The target was the mini-circle protein of Actinomycetes, and the sequence used may represent a single domain of it.

Target sequence: MTSEQERAALLLALGSARRHVLDQAAGMDEAQLRAVVAPSGWSTLGLLRHLTLSDERYWFEVVVAGGPLDFWPEGPNGDWVVADDEDPDAVLTAYRHAIATSDRILAGVDLDAPPRRPEPGWADSGAFPTVRSVVLHVIVETSTHAGQLDLVREVLDGHQHLVL

The site combined helical and loop surfaces, with exposed aromatic side chains lying near acidic ones. The binder was a 122-residue nanobody (VHH), numbered sequentially along its chain rather than by an antibody scheme.

Starting nanobody: QVQLVESGGGVVQAGGSLRLSCAASGSIGWIESMAWYRQAPGNVRRLVAAIRSPPTTTNYEDSVRGRFTISRDNAENTVSLQMNSLKPEDTAIYYCNVQYKDGFFIGRGESWGQGTQVTVSS

Predicted complex (target, then binder):
Amino acid sequence: MTSEQERAALLLALGSARRHVLDQAAGMDEAQLRAVVAPSGWSTLGLLRHLTLSDERYWFEVVVAGGPLDFWPEGPNGDWVVADDEDPDAVLTAYRHAIATSDRILAGVDLDAPPRRPEPGWADSGAFPTVRSVVLHVIVETSTHAGQLDLVREVLDGHQHLVL
Amino acid sequence: QVQLVESGGGVVQAGGSLRLSCAASGSIGWIESMAWYRQAPGNVRRLVAAIRSPPTTTNYEDSVRGRFTISRDNAENTVSLQMNSLKPEDTAIYYCNVQYKDGFFIGRGESWGQGTQVTVSS
Repeated sequence: MTSEQERAALLLALGSARRHVLDQAAGMDEAQLRAVVAPSGWSTLGLLRHLTLSDERYWFEVVVAGGPLDFWPEGPNGDWVVADDEDPDAVLTAYRHAIATSDRILAGVDLDAPPRRPEPGWADSGAFPTVRSVVLHVIVETSTHAGQLDLVREVLDGHQHLVL
Repeated sequence: QVQLVESGGGVVQAGGSLRLSCAASGSIGWIESMAWYRQAPGNVRRLVAAIRSPPTTTNYEDSVRGRFTISRDNAENTVSLQMNSLKPEDTAIYYCNVQYKDGFFIGRGESWGQGTQVTVSS
């Protein structure tokens, strides 16, 4: 496998995971987007915010590109919190915008390069030594959350993304 | 798979201080959360303070904010809780908690300490 083939495969996997999330969310109305079905207490809107802040913006804008971490919400699990008066469309738009920003960053990056802004908490243990490892991490996180949305959707309205 | 060693509990007079420590060891990819919980007799176990990463953030129960400080030594995988201005209401068993990943593609693990008693006398 060439470096260009590997890069294309990684970006395809990342794009597929994101599209999976967006497709599931697009089929939900506002009540469904806000519904909590698991005892852990998160909503689909909260998950979209988490993917936006914790997966896209943190890992690509801050860690890979070296940008400032000036968007982290206060409070426990603040990246999962969406207020009752926040517009669901704004949450979805923020996720799509973060995706577009990440794609611009990744288009110009060397996958073998170390991240520009490592954080001591994980860097000191040797985690995420390359941009490639960050991309793989975001693929795994996004795909895992997409699977969680499949189950949430099936509970809420019976839609089955994958029928085995 | 991850072992926790807690220390630092004891008996102290109101207004005094204690420092709890917890060291994590074993097969750890990287640690997402180190936290202290407490359980008073007849009550549920509740979060006291946590350090989460990434990004690195701290969170405190309201009743301890400004009195307790959580800190983490990343090289030693150690979390500490400095407890100042202790009150009788702080009397509880304190538990260390660690949430971790052991690699990019493996699920998460969680470990609890055995607990250490803190008793604050009037």

Every structure and every effect on binding described here was computed, not measured. In the starting model, nanobody W30 in CDR1 rested against target W122, A127, F128 and H137. In CDR2, P54 and P55 met a largely aromatic target patch (Y58, W59, L69, W72 and W122), while T56 hydrogen-bonded to target E119. In CDR3, K101 and R108 formed salt bridges with target E141. All mutations were in the nanobody, and each variant was compared with the baseline, the best design up to that point.

## Variant 1

I106L, in CDR3, left predicted binding essentially unchanged. Neither isomer made a persistent contact with the target, and I106 was retained.

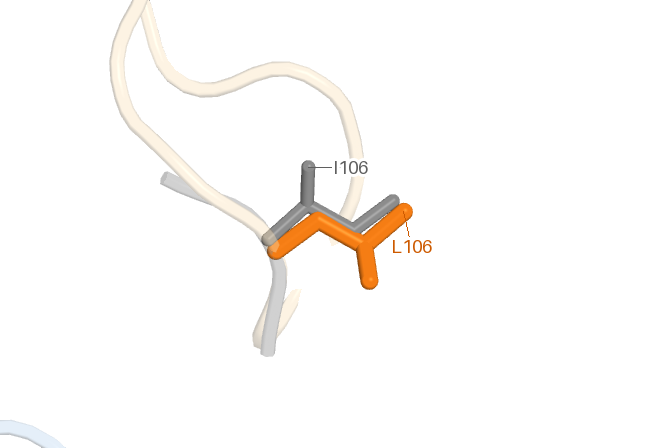
I106L, with no target residue near enough to draw; close-ups show the old side chain in gray, the new one in orange and target residues in blue. In every panel, a dashed line is a polar contact in that particular model; the description keeps to bonds found in a majority of the models.

## Variant 2

T56D, in CDR2, gave a better predicted binder and became the baseline. Aspartate kept the backbone hydrogen bond to target E119 and replaced threonine's other bond to that residue with one to the backbone of target G121. Nanobody S53 also settled against G121, and framework N74 bonded to target D124 and the P120 backbone. These additions appeared to outweigh the like charge beside E119 and the lost contacts of nanobody W30 with A127 and N59 with P76.

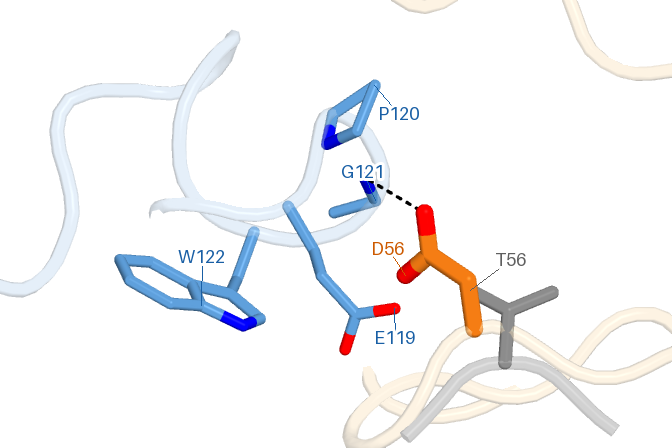
T56D beside target E119, P120, G121 and W122.

## Variant 3

Combining S53A, D56K and N59K in CDR2 with F104Y in CDR3 produced a far poorer predicted binder. No reliable complex was modelled. The mutations removed the serine that had bonded to the target W122 backbone, reversed the charge at position 56 and added a hydroxyl to a ring lying on nonpolar target L136 and V140. Their effects could not be separated.

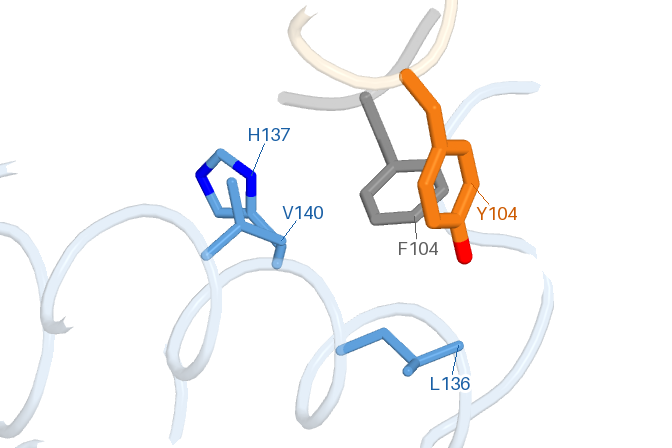
F104Y overlaid on the baseline pose, with target L136, H137 and V140.

## Variant 4

With S53Y, P54V, D56K and F105V, the nanobody was a much poorer predicted binder, and its placement was uncertain. Tyrosine may have been too bulky beside target G121, but the contacts of P54 with the target aromatics, D56 with E119 and F105 with V140 were all put at risk together.

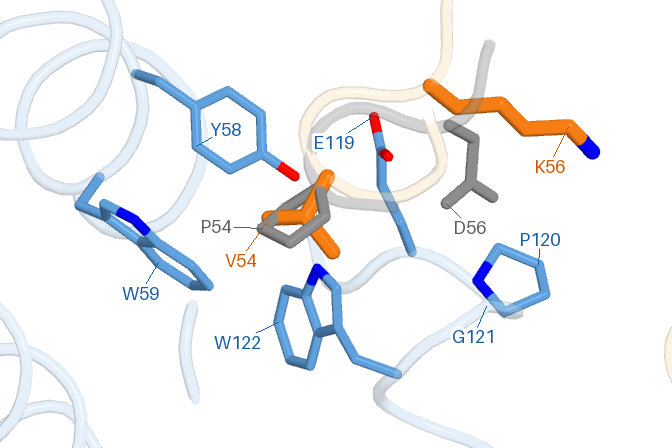
P54V and D56K with target Y58, W59 and E119 to W122.

## Variant 5

P54A yielded a better predicted binder and was carried forward. Alanine still touched target Y58 and W59, though no longer W122, and nanobody N59 regained target P76. A methyl group evidently sufficed against these rings, and removing proline's backbone constraint may have let CDR2 settle more favorably.

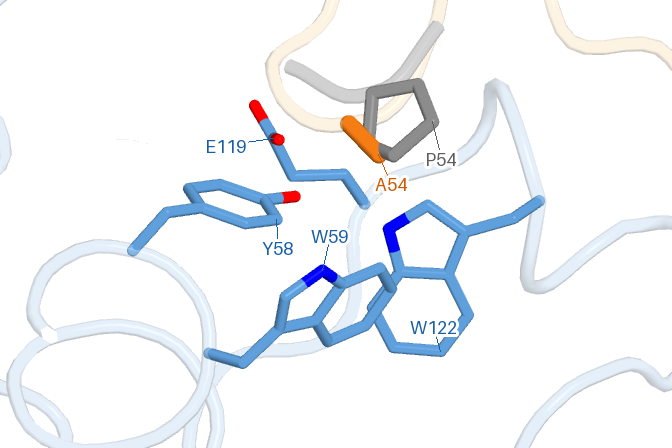
P54A near target Y58, W59, E119 and W122.

## Variant 6

The pair P55L and F105L made a markedly poorer predicted binder. P55 had nestled against target Y58, L69 and W72, and F105 against V140. Both replacements were hydrophobic, yet no dependable pose emerged, suggesting that shape or backbone rigidity mattered at one of these positions at least.

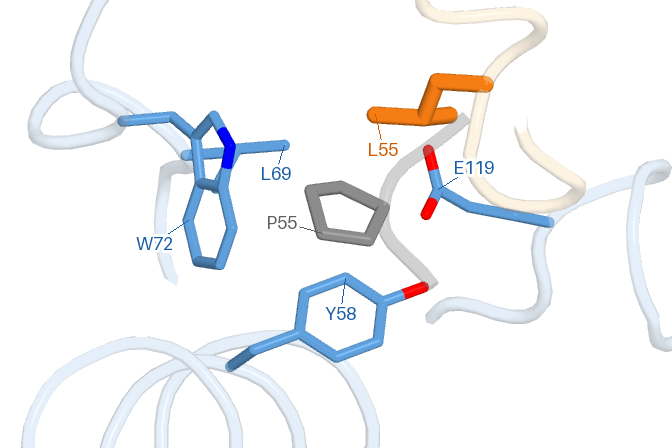
P55L superimposed on the baseline pose, with target Y58, L69, W72 and E119.

## Variant 7

A far poorer predicted binder resulted from G29H, S53T, P55V and D56E. The model could not place it with confidence. G29 in CDR1 had only grazed target S125, whereas the three CDR2 residues had engaged G121, the aromatic patch and E119. Those three substitutions were chemically modest, but each enlarged or reshaped a contacting side chain.

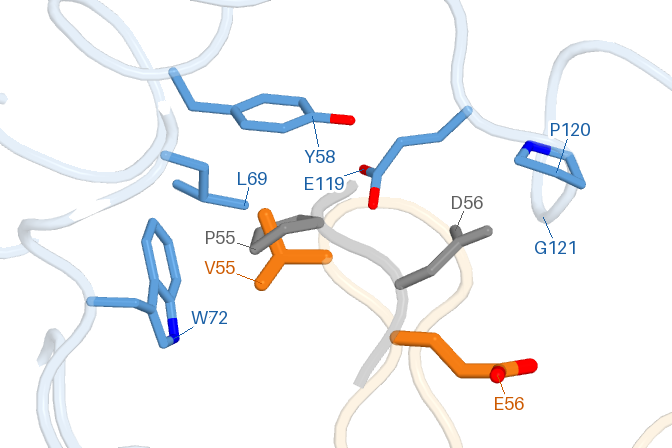
P55V and D56E with target Y58, L69, W72 and E119 to G121.

## Variant 8

P55N with F105I was a much poorer predicted binder, lacking a credible pose. Asparagine offered a polar amide where proline had met target Y58, L69 and W72, a plausible mismatch. As in variant 6, however, F105 changed too, so proline's role was not isolated.

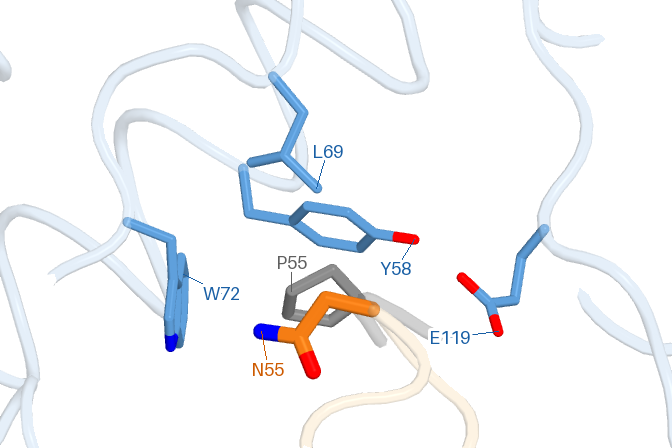
P55N with target Y58, L69, W72 and E119.

## Variant 9

E32K in CDR1 and G103E in CDR3 together gave a better predicted binder, and both entered the baseline. Neither position held a stable target contact before or after, so the contacts did not explain the gain.

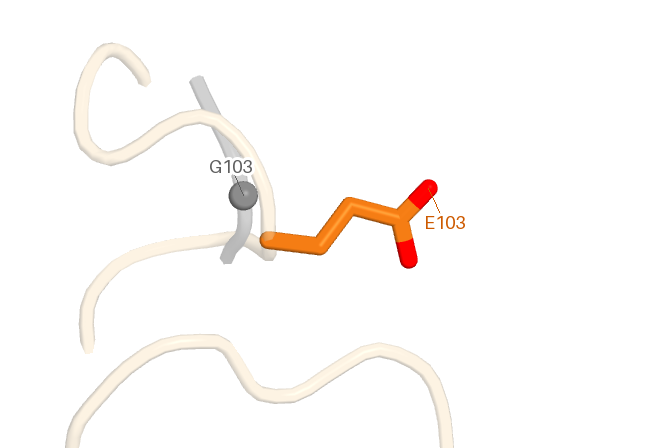
G103E, with no target residue within drawing range.

## Variant 10

R108S, in CDR3, was neither a better nor a poorer predicted binder to any clear degree. Serine gave up arginine's salt bridge to target E141 and formed no lasting contact, implying that this bridge contributed little overall. The baseline kept R108.

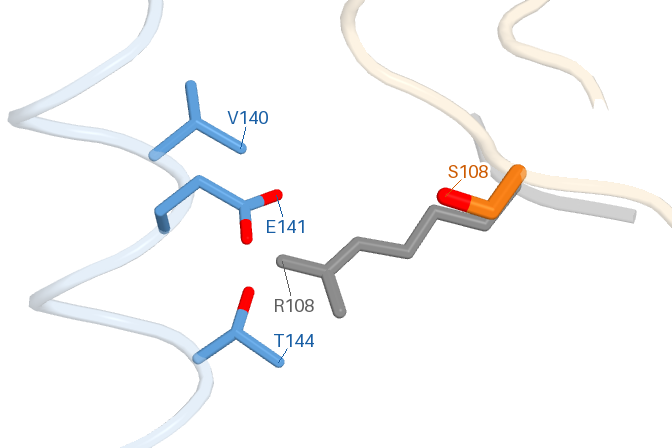
R108S near target V140, E141 and T144.

## Variant 11

D56T and F105G produced a better predicted binder, which became the baseline. Threonine removed the like charge beside target E119 and restored a hydrogen bond to it, and nanobody A54 gained a backbone bond to the same residue. The bonds of D56 to G121 and of N74 to P120 and D124 were lost. F105, by then resting on target A127, became a glycine that only brushed H137. Since T56D alone had helped earlier, the preference at position 56 may have depended on context, or F105G may have supplied the gain.

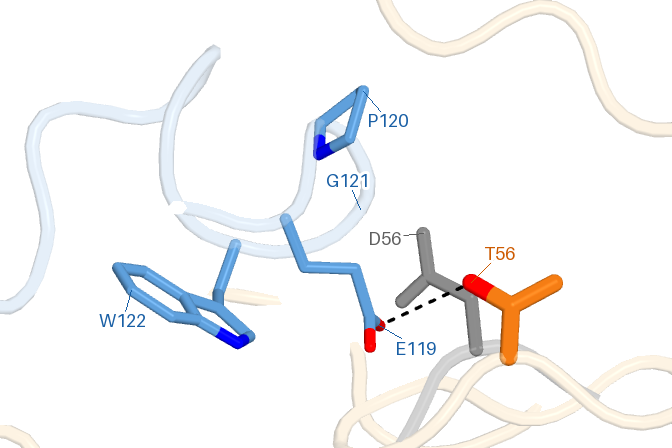
D56T alongside target E119, P120, G121 and W122.

## Variant 12

S53R alone made the nanobody a far poorer predicted binder. Arginine lay against target G121 and bonded to its backbone, and nanobody R52 gained a salt bridge to target D79. Framework R72, however, lost both its hydrogen bond and its packing with G121. The long side chain probably displaced a more useful interaction.

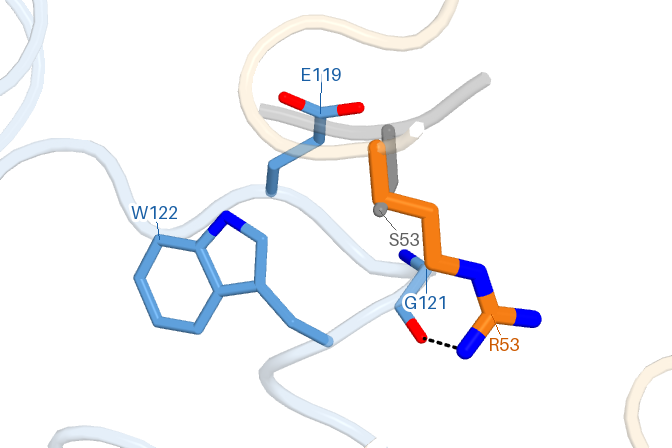
S53R with target E119, G121 and W122.

## Variant 13

A better predicted binder came from K32E, R52K, T56H and T58I, and all four were adopted. Whereas R52 had scarcely reached target P76, lysine hydrogen-bonded to its backbone and to N77. Nanobody L47 and N59 added contacts with P76 and G75 of that target loop, and N74 recovered its bond to D124. H56 kept only the backbone bond to target E119, and A54 lost its own. Positions 32 and 58 stayed out of steady contact. Closer engagement of the P76 loop was a likely source of the gain, although no single mutation could be credited.

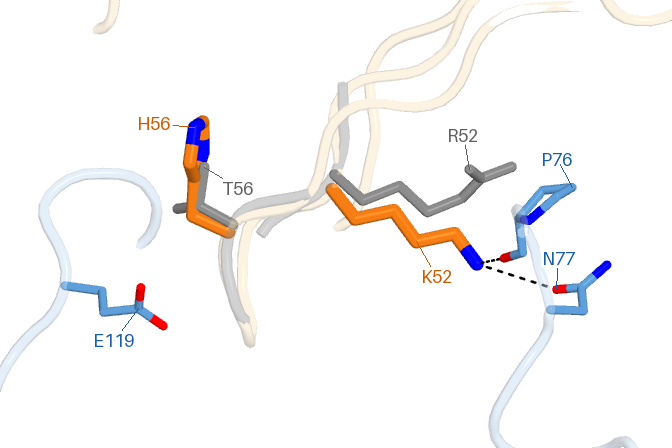
R52K and T56H with target P76, N77 and E119.

## Variant 14

I31G, K52R, S53G and P55G gave a much poorer predicted binder, with no trustworthy pose. Besides replacing the lysine bonded to target P76 and N77, they stripped away side chains facing G121 and the aromatic patch. The added glycines may also have loosened CDR1 and CDR2.

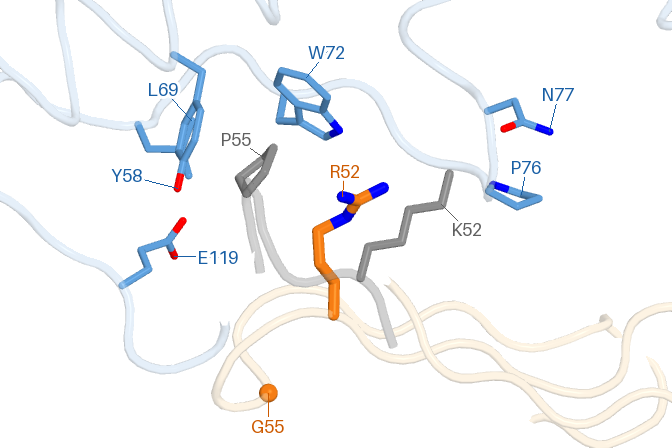
K52R and P55G laid onto the baseline pose, with target Y58, L69, W72, P76, N77 and E119.

## Variant 15

Carrying K52I and H56K, this variant was a far poorer predicted binder. Isoleucine could not reproduce lysine's hydrogen bonds to target P76 and N77, and the neighboring contacts of nanobody L47 and N59 with P76 and G75 disappeared. K56 lost the backbone bond to target E119 and hardly touched it, despite the complementary charge.

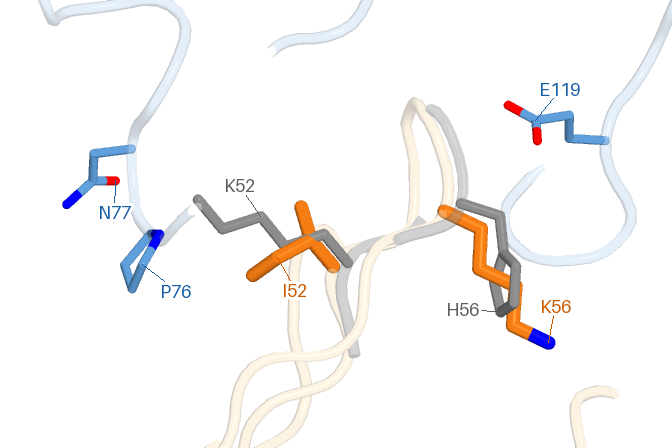
K52I and H56K with target P76, N77 and E119.

## Variant 16

I106L, tested on the newer baseline, was a comparable predicted binder. Leucine now reached target V140, where isoleucine had made no steady contact, but this hydrophobic addition brought no clear benefit and was not kept.

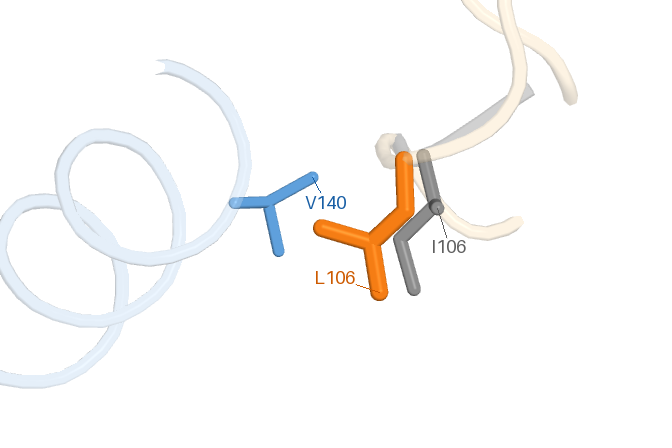
I106L next to target V140.

## Variant 17

W30F, in CDR1, resulted in a much poorer predicted binder. Phenylalanine still met target W122 and F128 but missed A127. Farther away, nanobody L47 lost target P76, K52 lost its bond to the P76 backbone, and N74 lost its bond to D124. The larger indole ring therefore seemed to help position the whole nanobody.

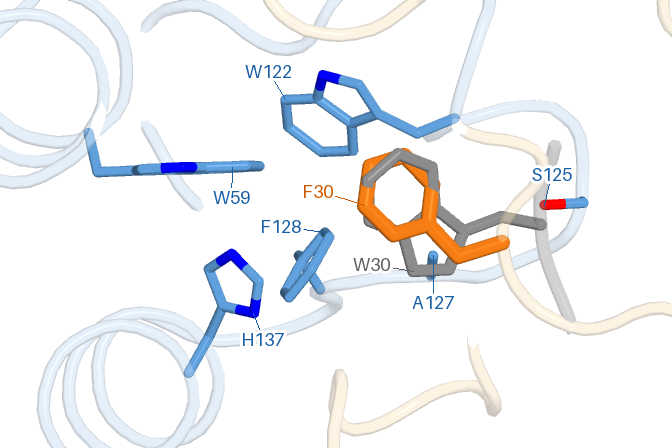
W30F among target W59, W122, S125, A127, F128 and H137.

## Final design and target preferences

Variant 13 was the best design, a far better predicted binder than the starting nanobody, with a confidently modelled interface. It differed from the start by R52K, P54A, T56H, T58I, G103E and F105G.

Final nanobody: QVQLVESGGGVVQAGGSLRLSCAASGSIGWIESMAWYRQAPGNVRRLVAAIKSAPHTINYEDSVRGRFTISRDNAENTVSLQMNSLKPEDTAIYYCNVQYKDEFGIGRGESWGQGTQVTVSS

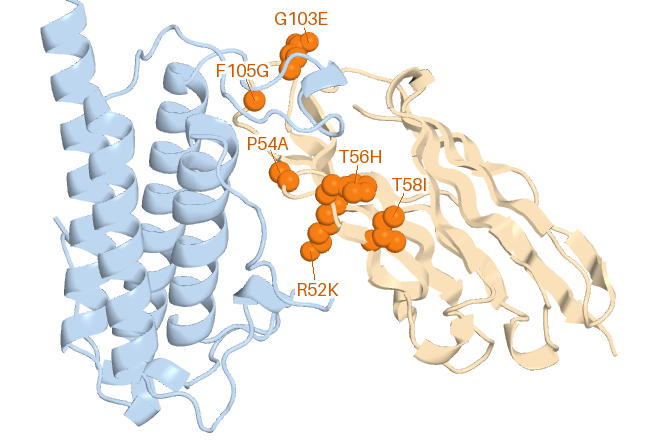
The final complex, with the target in pale blue, the nanobody in pale orange and side chains differing from the start as orange spheres.

The predictions favored an interface carried by W30 and CDR2. They preferred tryptophan to phenylalanine against target W122, A127 and F128, serine to arginine at position 53 beside target G121, and alanine to proline at position 54 against target Y58 and W59. Proline at position 55 suited target Y58, L69 and W72: every variant replacing it fared far worse, although all carried other mutations. Lysine at position 52 appeared well matched to target P76 and N77, again without an isolated test. At position 56, threonine, aspartate and histidine all preserved the backbone bond to target E119. Framework L47, R72 and N74 supported these contacts.

In CDR3, the predictions placed little weight on the R108 salt bridge or on bulk at position 105, while the K101 bridge to target E141 persisted untested. They argued against crowding target G121, shrinking W30 or replacing P55, and gave no support to lysine at position 56 merely because an acidic target residue lay nearby.